# Fitting a minibinder to a Burkholderiaceae regulator

The surface this binder covers is part helix and part loop, with arginines and glutamates set among threonines, valines and other small residues. It belongs to a putative transcriptional regulator from Burkholderiaceae, and the sequence used here may be just one domain of that protein.

Target sequence: MKSAKQLIDELCADGFTQARIAELAEVTQATISRMQAGVSEGRAGTLRKLFEIHQQHFGDKTAEQVAA

Starting minibinder, 83 residues long: SPGEITEEEAVRALKEALRELDADEDLLRRVVAAYLRDPEEADAVAARLGEKYAPLSPSMSPYEIQDLALDTILIAIRRKRAQ

Structure prediction before any mutation:
């Protein structure tokens, strides 16, 4: 299972900012920054939202690639 | 203003979010007041909350308490604006 740091790193590598991730996850940017730095694992609710954001983004890319 | 959160509303949300800690209300008010002035100022005050109450928490680290406090205030503000 991917860690919070890995989820955030992958989203940022694909064009997301910490601010955008924070907006979507309904947390402060400071929360995302600390999770990406590895100093905080994050609360379960935040992790769940990160998994959903990650799946939505990368699942949509897979669907686009198949349809193309 | 109808869409602006009051300090009392934000303090109430924070007390509920941190109810397990039975945190000192004066410290909670300081976090809220700092946030409403400047969210960056609130980070340091929320860190003090985390340091003070993490030893009393069965489940949260100092960073988790700090982040929960800031996130709670942010969410409360957003919900008030959406009404």
């Amino acid at each position: 299972m991917k860690s919070a740091k890995q989820l955030i790193d992958e989203l940022c590598a694909d064009g997301f900012t910490q601010a955008r991730i924070a907006e979507l996850a309904e947390v402060t940017q400071a929360t995302i920054s600390r999770m990406q730095a590895g100093v905080s694992e994050g609360r379960a609710g935040t992790l769940r939202k990160l998994f959903e954001i990650h799946q939505q983004h990368f699942g949509d890319k897979t669907a686009e690639q198949v349809a193309a | 203003s109808p869409g602006e959160i009051t300090e009392e509303e934000a303090v109430r949300a924070l007390k509920e979010a941190l109810r397990e800690l039975d945190a000192d209300e004066d410290l909670l008010r300081r976090v809220v007041a700092a946030y409403l002035r400047d969210p960056e100022e609130a980070d340091a005050v929320a860190a003090r909350l985390g340091e003070k109450y993490a030893p009393l928490s069965p489940s949260m680290s100092p960073y988790e308490i700090q982040d929960l406090a800031l996130d709670t205030i942010l969410i409360a503000i957003r919900r008030k604006r959406a009404q």

On the target, Glu23, Thr31 and Arg34 lie in helices, while Glu26, Val27, Thr28, Val39, Ser40, Gly42 and Arg43 lie in loops. The binder meets this patch mainly with its fourth helix. All the structures and binding effects described here come from computation, and none has been measured.

Each round makes one mutation in the binder and compares the result with the template, meaning the best design so far.

## Round 1: p.Asp71Leu

What happens when leucine replaces Asp71? From the binder's fourth helix, this aspartate rests against the target's Val27, hydrogen bonds to Thr31 and to the side chain and backbone of Thr28, and forms a salt bridge with Arg43.

The variant comes out far behind in the prediction, with no reliable placement on the target. Leucine is similar in size but has neither charge nor hydrogen-bonding groups, so it probably leaves those polar partners unsatisfied.

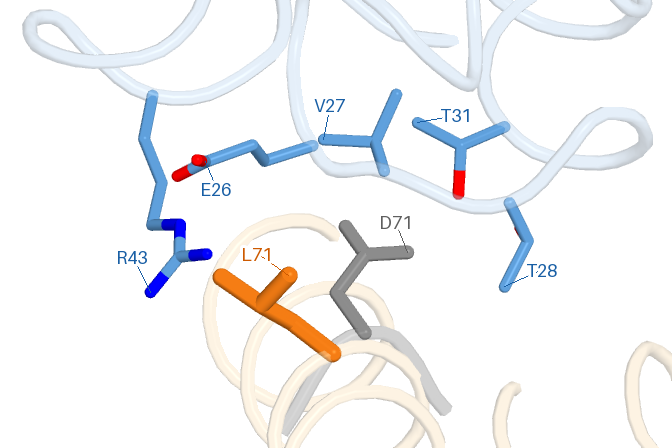
The p.Asp71Leu site, with the old side chain in gray, the new one in orange, and target residues Glu26, Val27, Thr28, Thr31 and Arg43 in blue. In every panel, a dashed line is a polar contact in that particular model; the text follows the consensus of the predictions, so the two can differ.

## Round 2: p.Leu74Gln

How does glutamine fare at position 74? One helical turn beyond Asp71, the binder's Leu74 lies against the target's Val27 and Thr28.

It scores far below the template, and the complex cannot be modelled with confidence. Valine and the methyl group of threonine offer a small nonpolar surface, which likely suits leucine's branched hydrocarbon better than a polar amide.

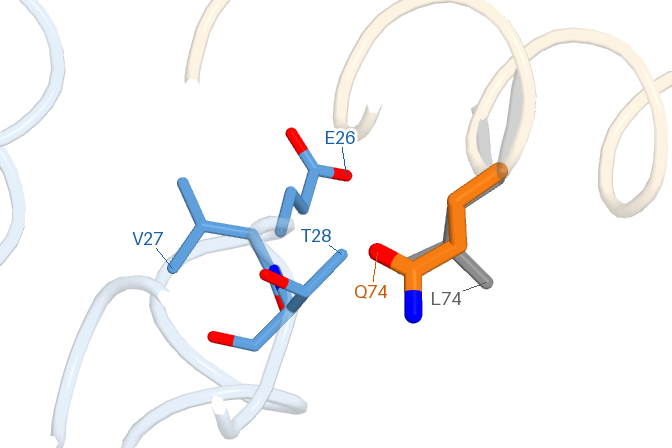
The p.Leu74Gln mutation beside target residues Glu26, Val27 and Thr28.

## Round 3: p.Asp43Gln

What does glutamine do in place of Asp43? This aspartate reaches over from the binder's third helix to form a salt bridge with the target's Arg34.

The design is predicted to bind much more weakly. Gln43 still hydrogen bonds to Arg34, but the charge pairing is gone, and the binder's Gln66 loses its contact with the same arginine. A neutral hydrogen bond appears to be a poor substitute for a negative charge here.

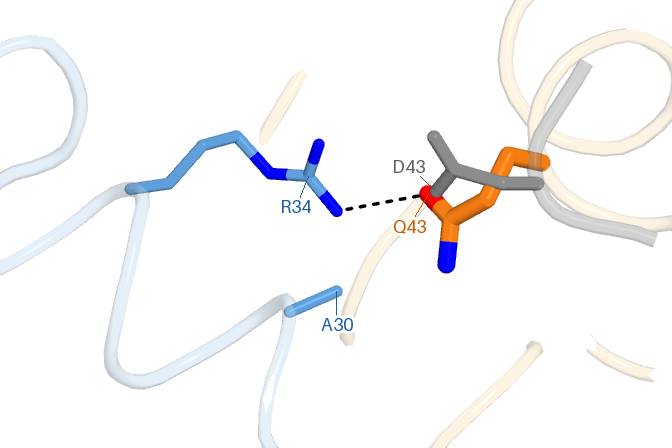
The p.Asp43Gln mutation with target residues Ala30 and Arg34.

## Round 4: p.Leu70Val

What follows from shortening Leu70 to valine? This residue in the binder's fourth helix only grazes the target's Thr28 and Arg34.

The prediction puts the variant far behind and yields no dependable binding arrangement. Such light contacts do not explain the loss. One possibility is that leucine's particular shape supports the helix or its neighbors in a way valine cannot.

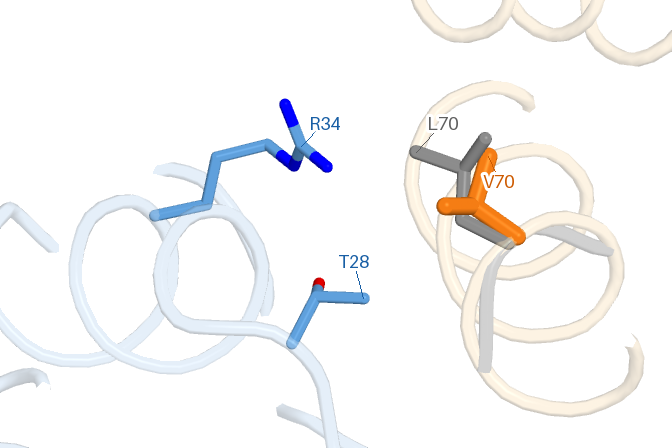
The p.Leu70Val mutation near target residues Thr28 and Arg34.

## Round 5: p.Tyr63Leu

How does the design respond to leucine in place of Tyr63? Near the start of the binder's fourth helix, the tyrosine leans on the target's Arg34 and Val39.

This variant comes out ahead in the prediction and becomes the template. Leu63 keeps the Val39 contact but no longer presses against Arg34, and neither does the binder's Gln66. A compact nonpolar side chain may fit the valine better while leaving the arginine more room to meet its acidic partners.

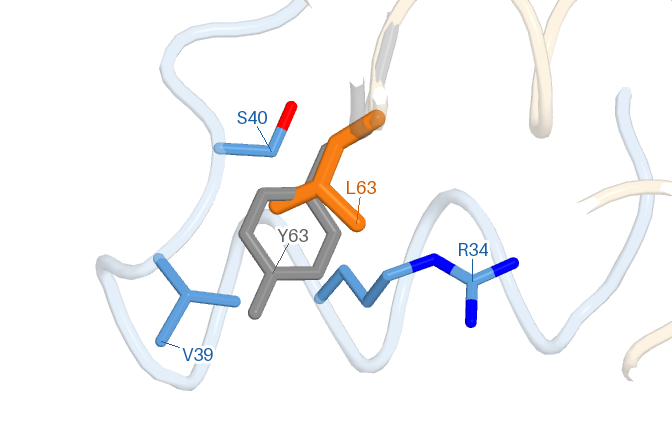
The p.Tyr63Leu mutation with target residues Arg34, Val39 and Ser40.

## Round 6: p.Asp67Gln

What is the effect of glutamine at position 67? In the template, now carrying Leu63, the binder's Asp67 sits against the target's Thr31 and forms a salt bridge with Arg34.

The variant scores far lower, and its position on the target is uncertain. Glutamine both removes the charge and lengthens the side chain. Either could disturb the pairing with Arg34, and this round cannot separate the two.

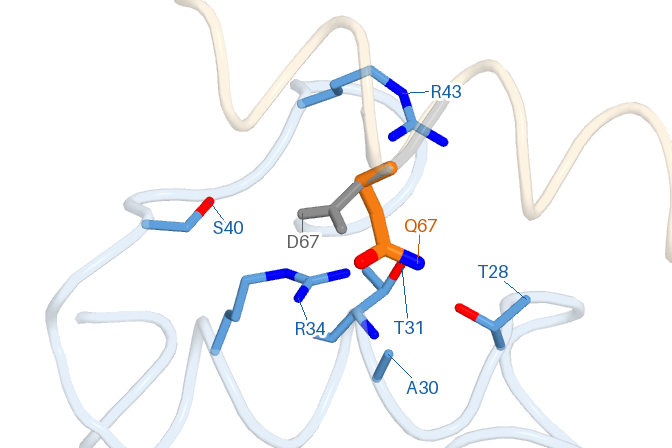
The p.Asp67Gln variant laid onto the earlier design's pose, with target residues Thr28, Ala30, Thr31, Arg34, Ser40 and Arg43.

## Round 7: p.Leu74Met

Where does methionine at position 74 leave the design? It is a flexible, unbranched nonpolar alternative to the leucine that contacts the target's Val27 and Thr28.

Predicted binding is much weaker. Met74 keeps those contacts and even reaches the target's Glu26, so the contacts alone do not account for the result. Together with the glutamine variant, this suggests that the site needs leucine's shape as well as its nonpolar character.

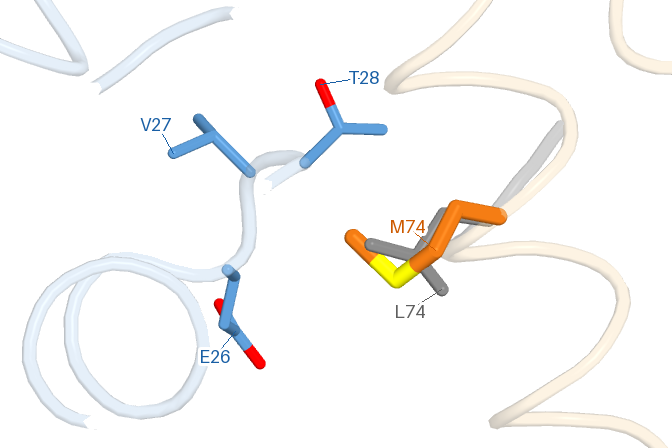
The p.Leu74Met mutation beside target residues Glu26, Val27 and Thr28.

## Round 8: p.Arg78Asp

What comes of reversing the charge at position 78? Late in the binder's fourth helix, Arg78 makes only glancing contact with the target's Glu23 and Glu26.

The variant falls far behind in the prediction, without a trustworthy docked structure. Charges act beyond direct contact, so the likely explanation is that attraction to these glutamates has turned into repulsion.

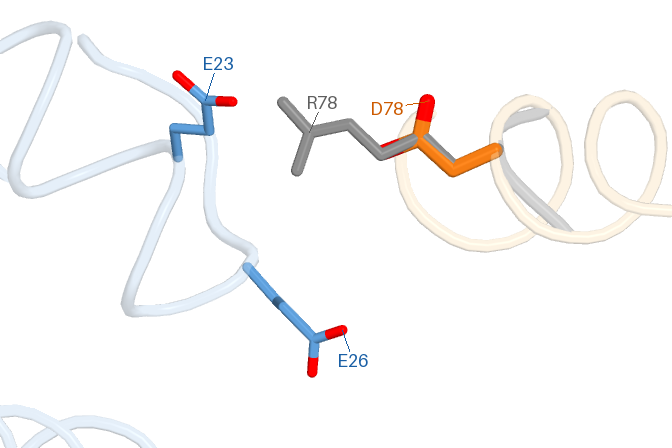
The p.Arg78Asp variant laid onto the earlier design's pose, near target residues Glu23 and Glu26.

## Round 9: p.Leu70Lys

How does lysine do at position 70? It puts a long, positively charged side chain where the binder's leucine brushes the target's Thr28 and Arg34.

It scores far below the template, and no convincing complex emerges. A positive charge near Arg34 may be unwelcome, but neutral valine also did badly, so losing leucine's shape is a plausible shared cause.

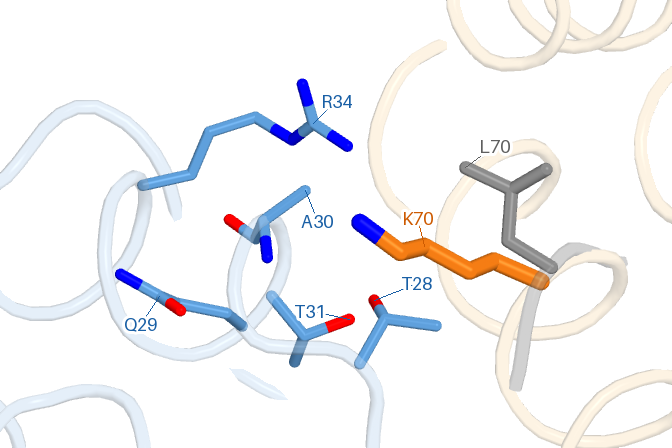
The p.Leu70Lys variant laid onto the earlier design's pose, with target residues Thr28, Gln29, Ala30, Thr31 and Arg34.

## Round 10: p.Ile75Tyr

What does an aromatic ring do at position 75? The mutation puts tyrosine in place of Ile75, a residue of the binder's fourth helix that just skims the target's Glu26.

The variant is predicted to bind far more weakly. Tyr75 makes fuller contact with Glu26, which leaves the loss unexplained. The ring may simply be too bulky for this spot.

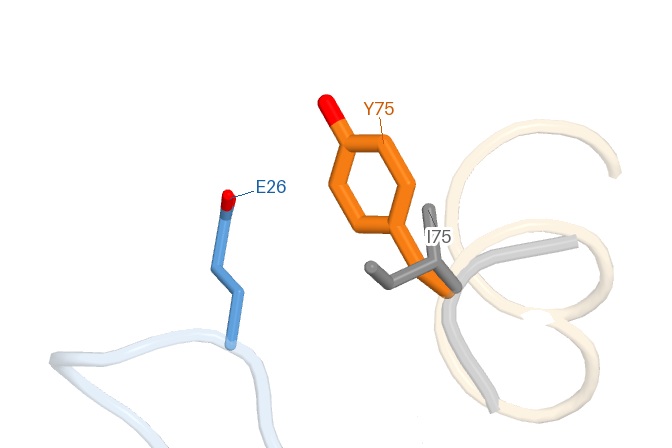
The p.Ile75Tyr mutation next to target residue Glu26.

## Round 11: p.Glu64Asp

What changes when Glu64 is shortened to aspartate, keeping its charge? Early in the binder's fourth helix, the glutamate has only slight contact with the target's Gly42 and Arg43.

The design is predicted to bind more tightly and takes over as the template. Asp64 settles against Arg43, and the binder's Leu63 gains a contact with Ser40. No new salt bridge appears, so the benefit probably comes from a snugger fit between this end of the helix and the target's loop.

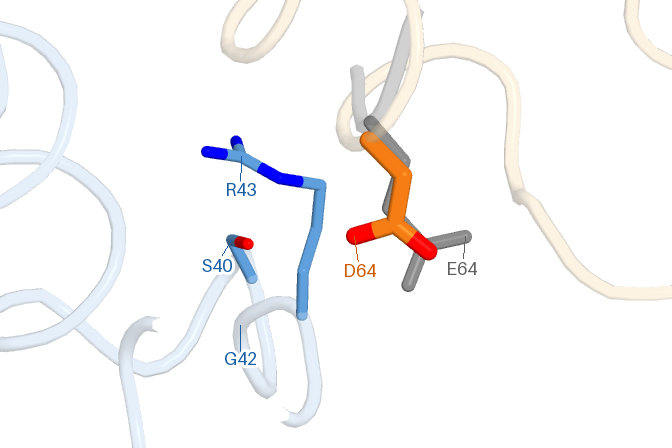
The p.Glu64Asp mutation with target residues Ser40, Gly42 and Arg43.

## Round 12: p.Leu74Ala

What happens if Leu74 is trimmed to alanine? In the template, which now has both Leu63 and Asp64, this leucine rests on the target's Thr28.

The prediction places the variant far behind. Ala74 scarcely reaches the threonine. Alanine is comfortable in helices, so the cost more likely lies in lost packing. With glutamine and methionine also scoring poorly, the position seems to need both leucine's size and its shape.

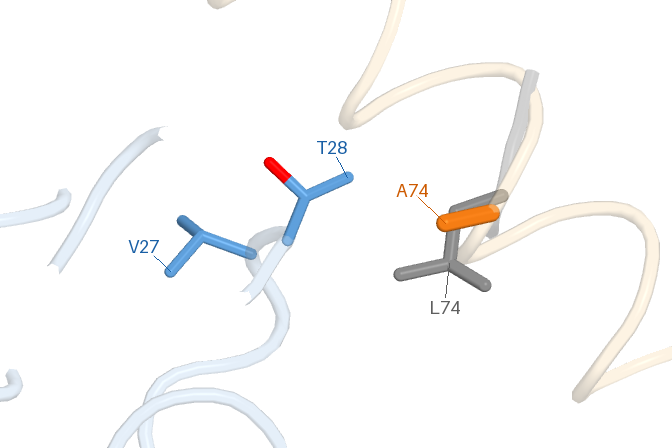
The p.Leu74Ala mutation beside target residues Val27 and Thr28.

## Round 13: p.Leu68Lys

How does lysine compare with leucine at position 68? On the binder's fourth helix, Leu68 lies against the target's Arg43.

Lysine scores below the template. It keeps the contact, as its hydrocarbon stem can lie along an arginine much as leucine does. Its tip, however, brings one positive charge close to another, which probably explains the decline.

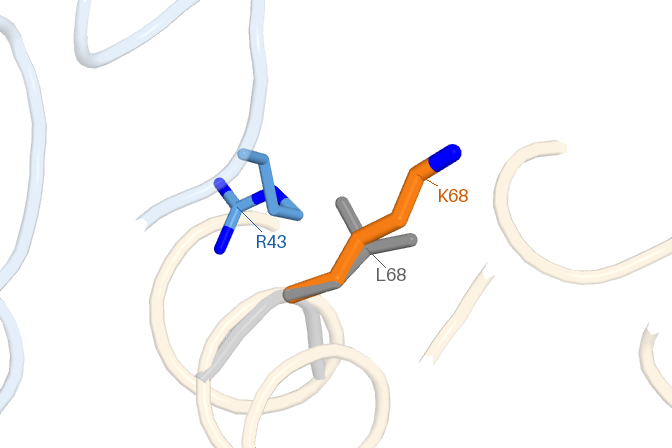
The p.Leu68Lys mutation next to target residue Arg43.

## Round 14: p.Leu70Ile

What about isoleucine at position 70? It has the same atoms as the leucine that lightly touches the target's Thr28 and Arg34, but it branches closer to the backbone.

The variant comes out far behind in the prediction, again without a well-defined binding mode. Since size and nonpolar character are preserved, shape is the likely issue. Isoleucine, like valine, also favors helices less than leucine does, though that would not explain the lysine result.

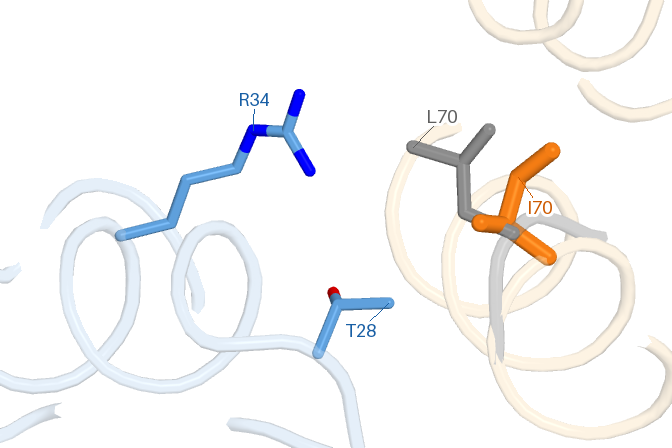
The p.Leu70Ile mutation near target residues Thr28 and Arg34.

## Round 15: p.Leu56Lys

What does lysine do in place of Leu56? This residue in the binder's third helix has no consistent contact with the target.

The two designs score about level, and the template stays as it is. Lys56 makes no lasting contact either, so the position is probably too far from the interface for the added charge to matter.

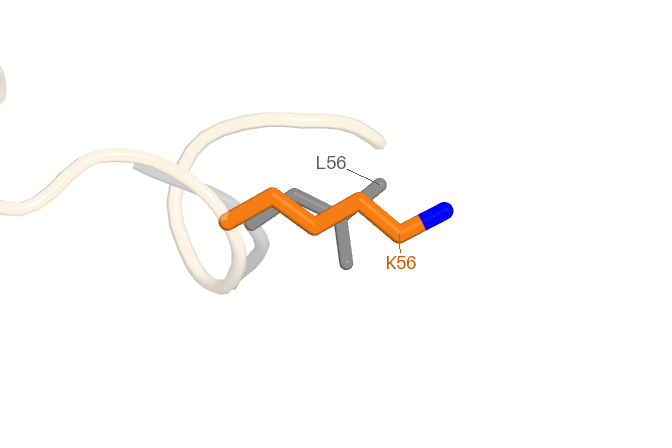
The p.Leu56Lys mutation, with no target residue close enough to be drawn.

## Round 16: p.Asp67Glu

What is the effect of lengthening Asp67 to glutamate? The charge stays the same at a binder position that touches the target's Thr31 and pairs with Arg34.

Binding is predicted to be much weaker. Yet Glu67 keeps the Thr31 contact and the salt bridge, while also pressing against Arg34 and hydrogen bonding to Ser40. These contacts do not reveal the problem. Glutamine and glutamate are both one carbon longer than aspartate, which suggests that the space calls for a short side chain.

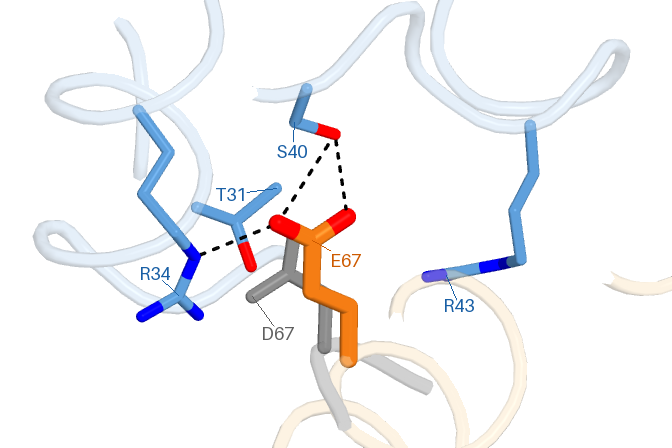
The p.Asp67Glu mutation with target residues Thr31, Arg34, Ser40 and Arg43.

## Round 17: p.Ile75Leu

How does leucine fare in place of Ile75? In the current template, this binder isoleucine sits against the target's Glu26.

The prediction is essentially a tie, so Ile75 is retained. Leu75 has no regular contact with the target, implying that touching Glu26 contributes little. Alongside the tyrosine result, this suggests that modest size matters more here than the contact does.

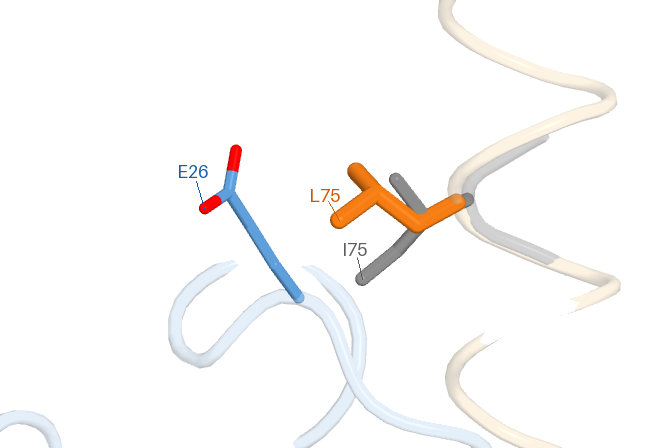
The p.Ile75Leu mutation near target residue Glu26.

## Round 18: p.Leu70Gln

What does a neutral polar side chain do at position 70? Glutamine replaces the binder leucine that sits just within reach of the target's Thr28 and Arg34.

The variant scores far below the template. Gln70 hydrogen bonds to both residues, and the binder's Ile75 gains contact with Val27, but the salt bridge from the binder's Asp43 to the target's Arg34 disappears. That may be a poor trade. Across all the substitutions here, the simplest inference is that leucine's shape helps keep the surrounding interface in place.

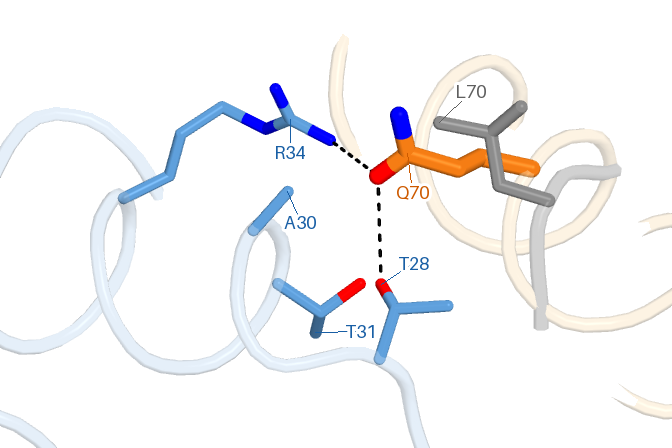
The p.Leu70Gln mutation with target residues Thr28, Ala30, Thr31 and Arg34.

## Round 19: p.Asp71Glu

What happens when Asp71 becomes glutamate? The binder's aspartate touches the target's Val27, hydrogen bonds to Thr28 and Thr31, and pairs with Arg43.

The variant comes out behind in the prediction. Glu71 holds the salt bridge but loses the hydrogen bonds and the Val27 contact. Nearby, the binder's Asp67 gains a hydrogen bond to Thr31, Leu70 moves against Thr28, and Leu74 meets Glu26, apparently without making up the difference. Charge seems to do only part of the job, with aspartate's shorter reach placing its oxygens at the threonines.

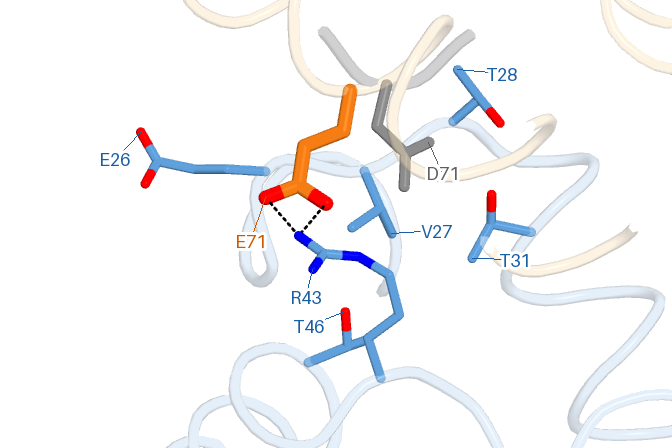
The p.Asp71Glu mutation with target residues Glu26, Val27, Thr28, Thr31, Arg43 and Thr46.

## The design with p.Tyr63Leu + p.Glu64Asp

The best design overall carries p.Tyr63Leu + p.Glu64Asp, neighboring mutations that each helped when introduced. It scores far above the starting design, and its interface is predicted with confidence.

Final sequence: SPGEITEEEAVRALKEALRELDADEDLLRRVVAAYLRDPEEADAVAARLGEKYAPLSPSMSPLDIQDLALDTILIAIRRKRAQ

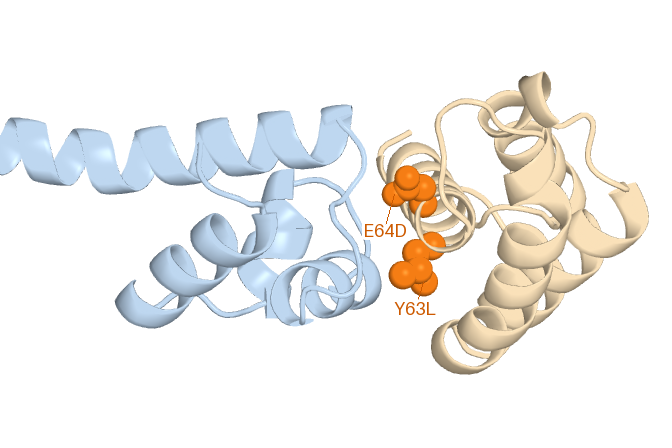
The whole final complex, with the target in pale blue, the binder in pale orange, and the side chains that differ from the start as orange spheres.

## What this target wants from a binder

The predictions favor short acidic side chains facing the target's arginines. The binder's Asp43 and Asp67 pair with Arg34, while Asp71 pairs with Arg43 and hydrogen bonds to Thr28 and Thr31. Aspartate is preferred over glutamate at binder positions 64, 67 and 71.

Around these, the predictions favor leucines: binder Leu63 against the target's Val39 and Ser40, Leu68 against Arg43, and Leu74 against Thr28. Leu70 tolerates none of the replacements tried, despite its faint contacts. Arg78 is worth keeping near the target's Glu23 and Glu26. There is more freedom at position 75, which accepts isoleucine or leucine, and at position 56, which accepts leucine or lysine.

The changes to avoid, on this computed evidence, are neutralizing the salt-bridging aspartates, placing like charges together, and using tyrosine at positions 63 or 75. Extra contacts alone are a poor guide, since several variants gain them and still score far lower. Side chains of matching length, shape and charge are what this surface is predicted to reward.